# Side-chain swaps in a minibinder for NAD kinase

The target is a bacterial NAD kinase.

Target sequence: MKIGVFSGSNDINSLSTYEEEVINYLKANNIIIYLDNRLKDILRSNNFKLLNDVKDIDVLFTIGGDGTLLRAIPFIKNSKVPILGINTGQLGFLTSLNKELLIEGLEMFFKKQYVLIKRSLIRVNLKPENPEIISFPYALNEVSINRKNTSSMLSIKTIIDKNLLTTYWSDGLIISTPTGSTGYSLSSGGPILSPDTKVTILNPIAPHNISIRPLIVRDTSEIEIKVTGRSKDQLIFLDNRKFSIPNGCSIKISKASFCINTIQLDGNDFFKTLRNKLFWGIDMRNRQ

Starting binder: SRSLEEELDLRSISDEEIDELLQEFLDFAREQDADVDLVRSVLDSYRRFFREFREHADSSGRYYVTIQMEPLPNGNILMEEQIIRRR

All the structures and outcomes here are computed, not measured, and real binding may differ.

## Along the binder's second helix

The L38K variant and the starting design are predicted to bind about equally: true or false? False: the variant fares far worse. The binder's L38, in its second helix, rests against target V199, V217 and R218. With lysine there, the binder has no reliable placement, probably because a positive charge suits neither the greasy valines nor the arginine. The starting design remains the incumbent, the best design so far.

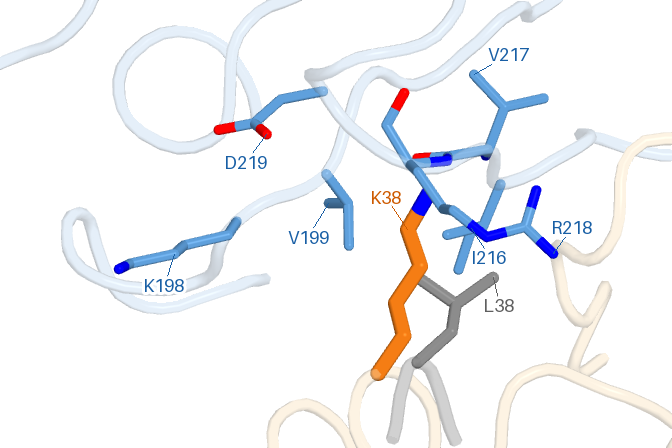
L38K, overlaid on the starting pose near target V199, V217 and R218, with the old side chain gray, the new one orange and target residues blue. The close-ups each come from a single predicted structure, whose polar contacts are dashed; the text counts only contacts that most of the models share.

What affinity change should we expect from F53M, farther along the helix? None to speak of. Phenylalanine leans on target L278, whereas methionine lies against target R275, and the binder's R85 picks up target F279. The trade appears even, and the incumbent stays.

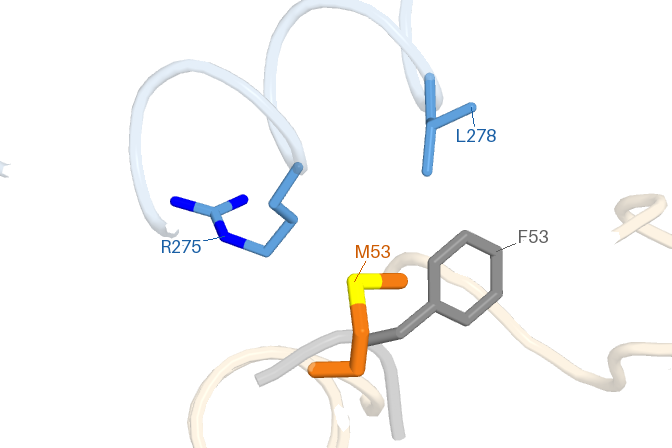
F53M beside target R275 and L278.

Does S41R, in the same helix, improve predicted binding? Yes, it goes up. Serine only grazes target T197 and K198. Arginine lies along target K198 and V199, hydrogen-bonds to the K198 backbone and forms a salt bridge with D219. Its length and charge seem to engage a surface beyond serine's reach. This variant becomes the incumbent.

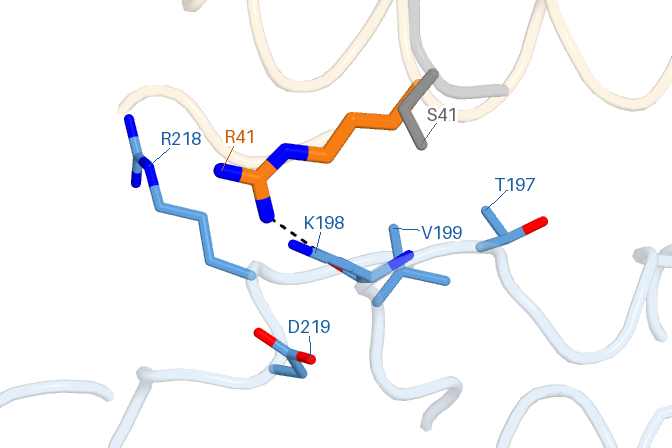
S41R with target K198, V199 and D219.

True or false: pairing F53E with A57I, in the loop after the helix, leaves predicted binding about the same? False: it weakens, and both swaps are dropped. In the incumbent, F53 only brushes target L278 and F279, while glutamate settles against R275 and F279. The binder's A57 skims target R275, and isoleucine finds no lasting partner. A charge beside an aromatic ring may be costly, but either swap could be responsible.

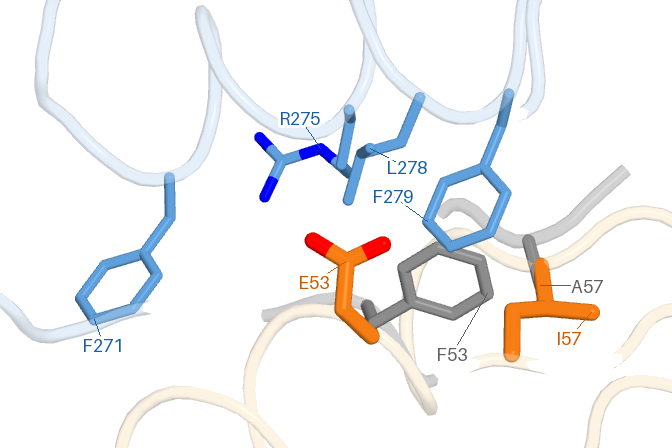
F53E and A57I with target R275, L278 and F279.

How should affinity move with the helix swaps R48Y and E52D? The prediction is a decrease, so the incumbent holds. The binder's R48 hydrogen-bonds to target S194 and pairs with the negative D196; tyrosine gives up both and rests on target F271. Aspartate at 52, like glutamate, touches F271 and sits near the like-charged target D269. It adds a salt bridge to target R275, and binder E80 gains one to target R213. The loss of arginine's bonds plausibly outweighs these gains.

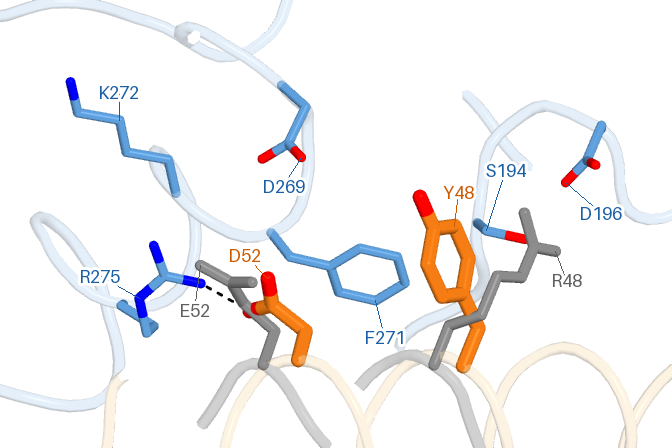
R48Y and E52D among target S194, D196, D269, F271 and R275.

Is E52Q alone expected to tighten binding? No, it stays about the same, and the swap is not kept. Glutamine preserves the contact with target F271 and removes the negative charge near target D269, which suggests that this repulsion costs little.

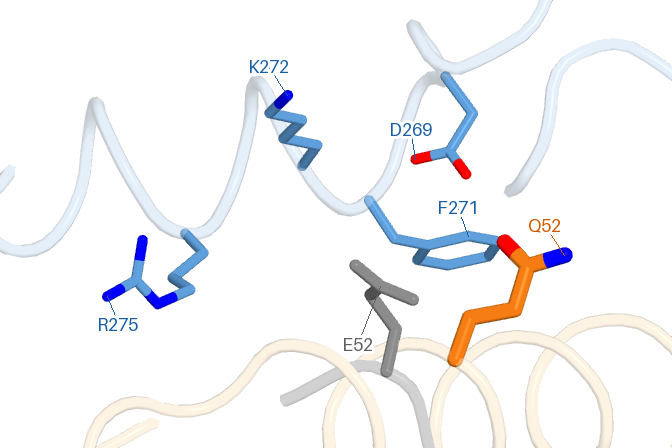
E52Q near target D269 and F271.

## The helix and the third strand

Suppose we claim that E52S, together with M79F in the binder's third strand, makes little difference to modelled binding. Is that true? No: the variant is predicted to bind better, and it becomes the incumbent. Serine still touches target F271 and adds a hydrogen bond to R275. Phenylalanine keeps methionine's backbone hydrogen bond with target P214 and its contact with I216, and also reaches P191, whose ring is a natural partner for an aromatic face. Elsewhere, binder Y46 gains a hydrogen bond to the backbone of target I192, while binder E81 stops packing there. We cannot divide the credit between the swaps.

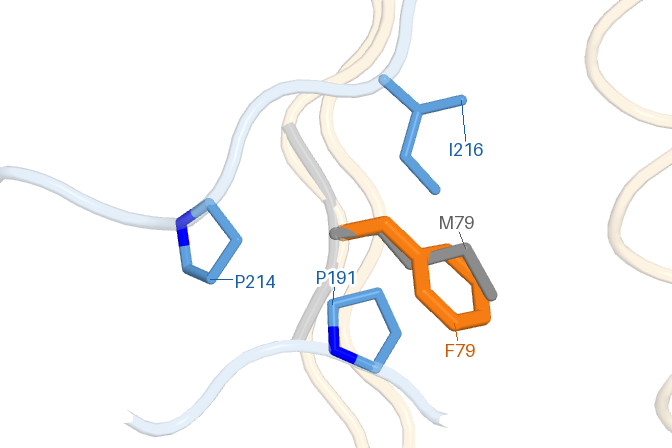
M79F with target P191, P214 and I216.

What does Y46H, in the second helix, do to expected affinity? It lowers it sharply, and tyrosine stays. The hydrogen bond to the backbone of target I192 disappears, leaving histidine in faint contact with I192 and L193. Histidine can form hydrogen bonds too, but it is probably too short to make this one.

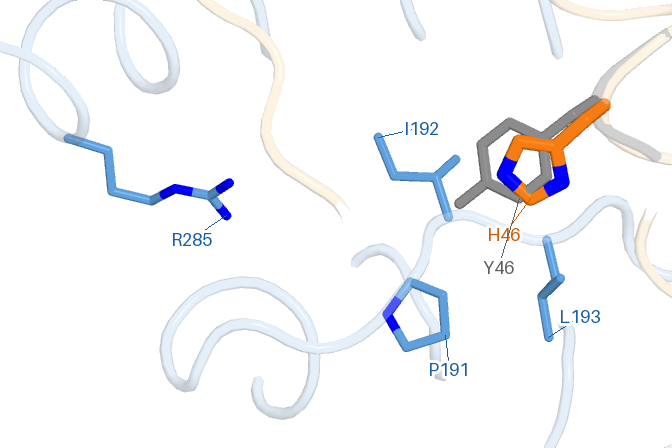
Y46H near target I192 and L193.

Do the helix swaps L38M and R48H raise predicted binding? No, it falls a long way, and neither is kept. The incumbent's L38 nestles among target V199, I216, V217 and R218, while its R48 bonds to target S194 and D196 and touches F271. The variant cannot be placed with confidence, so its contacts are unknown. Flexible methionine may fill leucine's niche poorly, and histidine lacks arginine's reach and dependable charge.

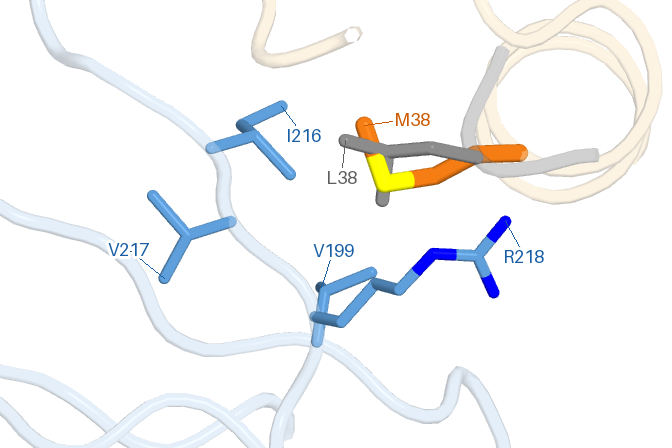
L38M with target V199, I216, V217 and R218.

A variant with F49I in the helix and E80D in the third strand matches the incumbent's predicted affinity: true or false? False: it is far worse and is set aside. The binder's F49 sits against the hydrophobic target residues F271, L274 and L278, and its E80 lies along target R213. Both swaps shorten a side chain that touches the target, but no trustworthy pose emerges to show which matters.

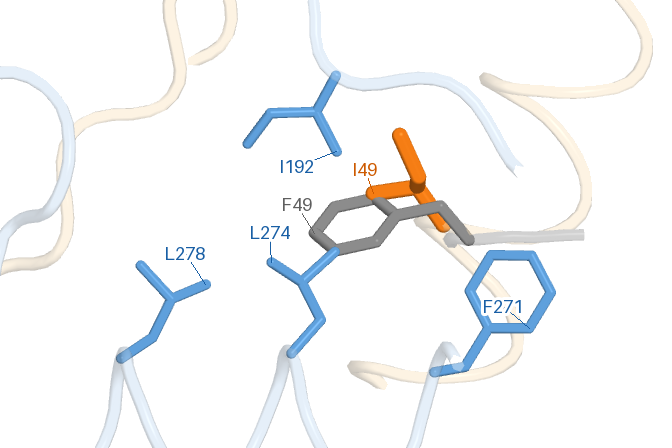
F49I, overlaid on the incumbent's pose, near target F271, L274 and L278.

What change in affinity is expected from F53Y with the third-strand swap R85W? A decrease, so the incumbent stands. Tyrosine keeps phenylalanine's contact with target R275 but exchanges F279 for L278. The binder's R85 has no stable partner here, whereas tryptophan meets target D283, and binder E81 gains target P191. These contacts do not explain the decline.

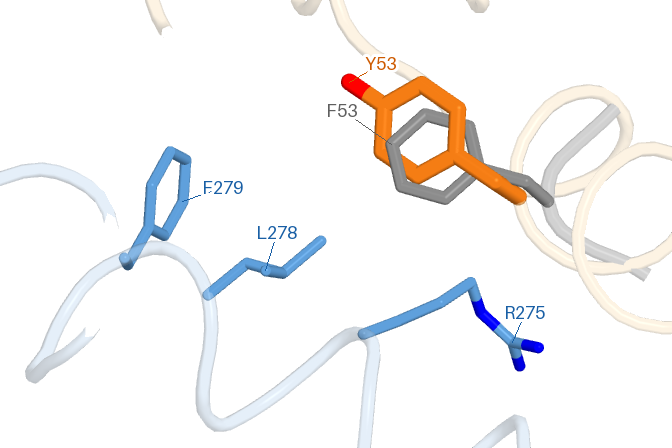
F53Y beside target R275, L278 and F279.

Would R48F and E80F strengthen modelled binding? No, they weaken it greatly and are discarded. Phenylalanine at 48 retains target F271 but cannot make arginine's bonds to S194 and D196. At 80 it loses glutamate's contact with target R213 and finds no steady replacement, while binder L78 leaves target L215. Both positions have charged partners, which likely makes a nonpolar ring a poor substitute.

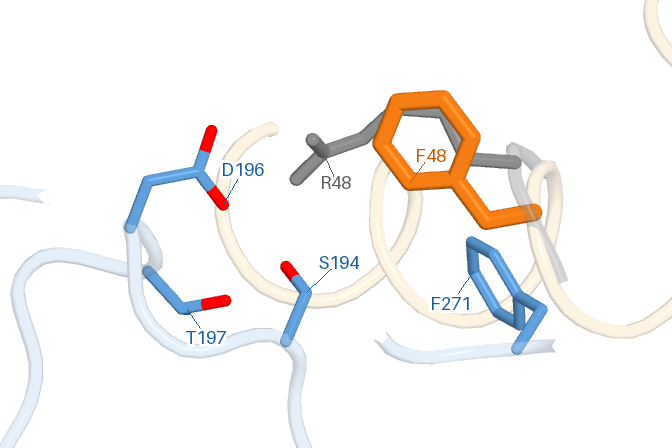
R48F with target S194, D196 and F271.

True or false: F49I combined with I77F, in the third strand, is predicted to bind about as well as the incumbent? False: it does better and takes over. Isoleucine at 49 keeps target F271 and L274 but releases L278. Phenylalanine at 77 preserves both the backbone hydrogen bond and the packing with target I216. The new contacts arise elsewhere: binder V42 meets target L193, binder N76 hydrogen-bonds to target R218, and binder E81 touches target P191, hinting that the binder settles a little differently.

So F49I can be accommodated. That casts suspicion on E80D in the earlier pairing, although I77F might instead be compensating for F49I here.

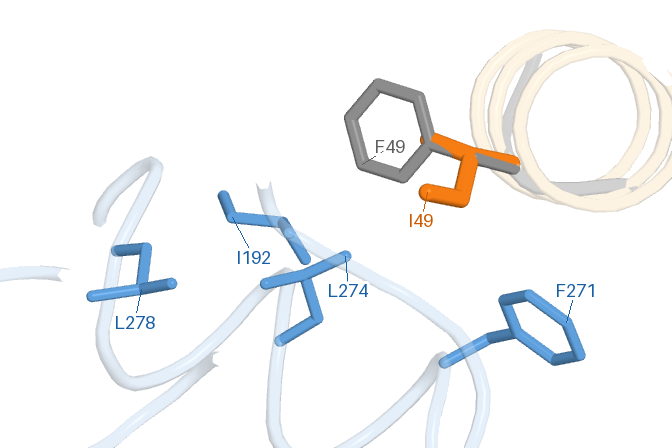
F49I with target I192, F271, L274 and L278.

## Around target F279 and F271

What is the expected effect of R85Y on affinity? Hardly any, and arginine stays. In this incumbent, R85 hydrogen-bonds to the backbone of target G281, while tyrosine lies against target F279 instead. The polar bond and the aromatic contact seem to be of similar worth.

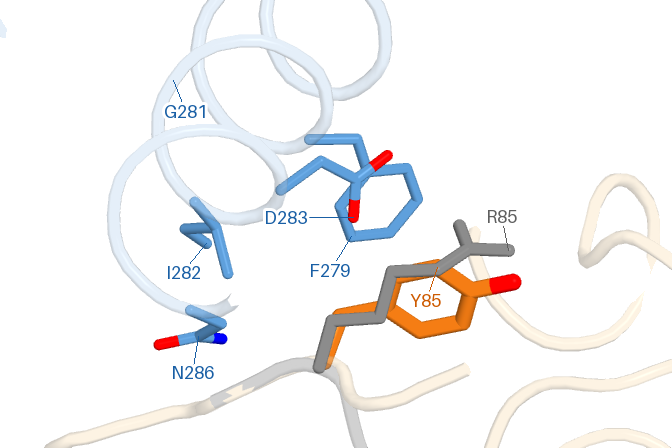
R85Y near target F279 and G281.

Does I49W, in the second helix, improve predicted binding? No, it drops steeply, and isoleucine remains. Tryptophan touches target F271 and L274 just as isoleucine does, but other contacts shift. Binder L38 gains target V199, and binder Y46 gains target P191 and L193. Meanwhile the binder's V42, F53 and E80 lose target L193, R275 and P214, respectively. A site that accepts phenylalanine or isoleucine may be too tight for tryptophan, forcing the neighbours to move.

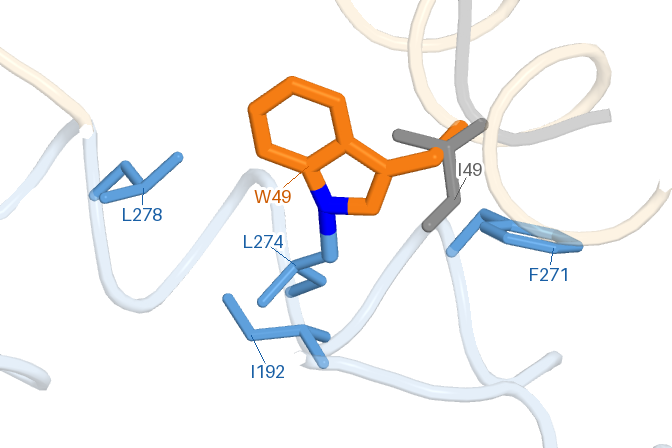
I49W beside target F271 and L274.

## The target's charged side chains

S52D with E80R leaves computed affinity roughly unchanged: true or false? True, so the incumbent is retained. Aspartate keeps target F271 and replaces serine's hydrogen bond to R275 with a salt bridge. Arginine at 80 still lies along target R213, but loses glutamate's salt bridge to it and the contact with P214. Among other shifts, binder E81 trades target P191 for a salt bridge with target R285, binder N76 loses its bond to target R218, and binder R41 comes near that same positive residue. Gains and losses may simply cancel.

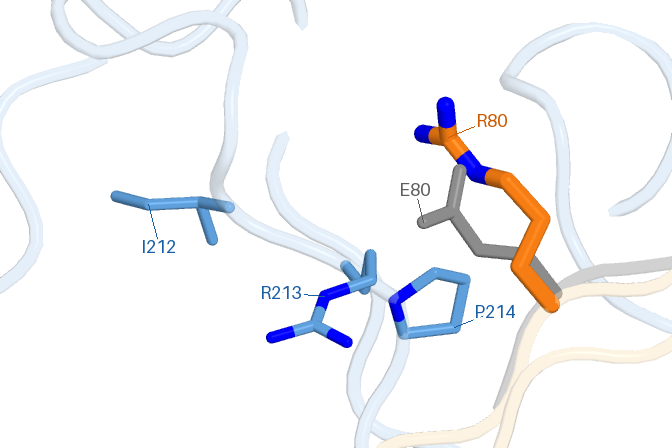
E80R with target R213 and P214.

What affinity change is predicted for the helix swap R48E? A large decrease, and the swap is rejected. Glutamate still touches target F271, but arginine's bonds to target S194 and D196 are gone, and an acid now replaces the partner of that aspartate. The binder's S45, N76 and E80 also lose bonds to target S194, R218 and R213, respectively. This lone swap supports the inference that losing arginine also hurts the tyrosine, histidine and phenylalanine variants at 48.

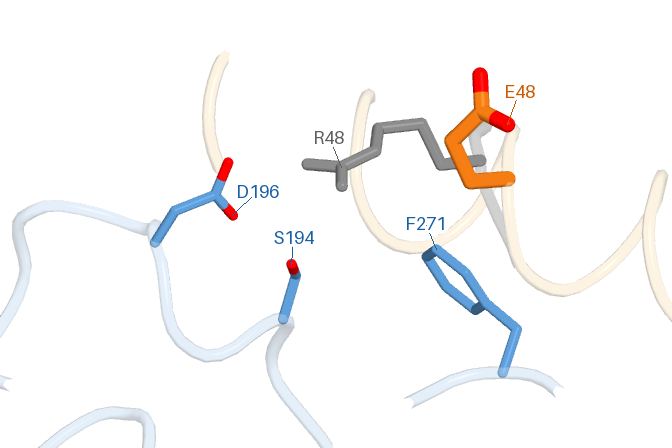
R48E near target S194, D196 and F271.

## The whole interface

The best design overall carries S41R, F49I, E52S, I77F and M79F. It is predicted to bind far better than the start, with a confidently modelled interface.

Final binder: SRSLEEELDLRSISDEEIDELLQEFLDFAREQDADVDLVRRVLDSYRRIFRSFREHADSSGRYYVTIQMEPLPNGNFLFEEQIIRRR

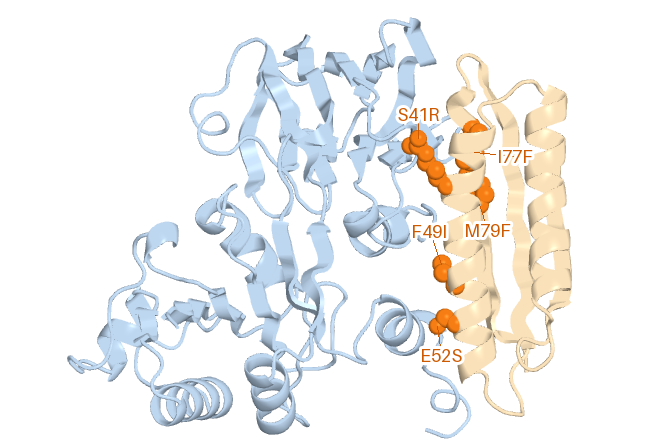
The final complex, with the target pale blue, the binder pale orange and the side chains that differ from the start as orange spheres.

What, then, does this target want? On the binder's second helix, the predictions favor long polar side chains: arginine at 48 for target S194 and D196, arginine at 41 for target K198 and V199, and tyrosine at 46 for the backbone of target I192. Alongside these they favor hydrophobic residues of moderate size, with leucine at 38 against target I216 and V217, and isoleucine at 49 against target F271 and L274.

On the third strand, they favor backbone pairing with target I216 and P214, with phenylalanines at 77 and 79 covering target I216 and P191. Those rings arrive together with I49 and S52, respectively, so the evidence supports them only as pairs. Binder positions 52, 53 and 85 each tolerate some change.

The predictions argue against lysine at 38, histidine at 46, tryptophan at 49 and every replacement tried for R48. They also suggest judging a new contact or salt bridge by what the rest of the interface gives up in exchange.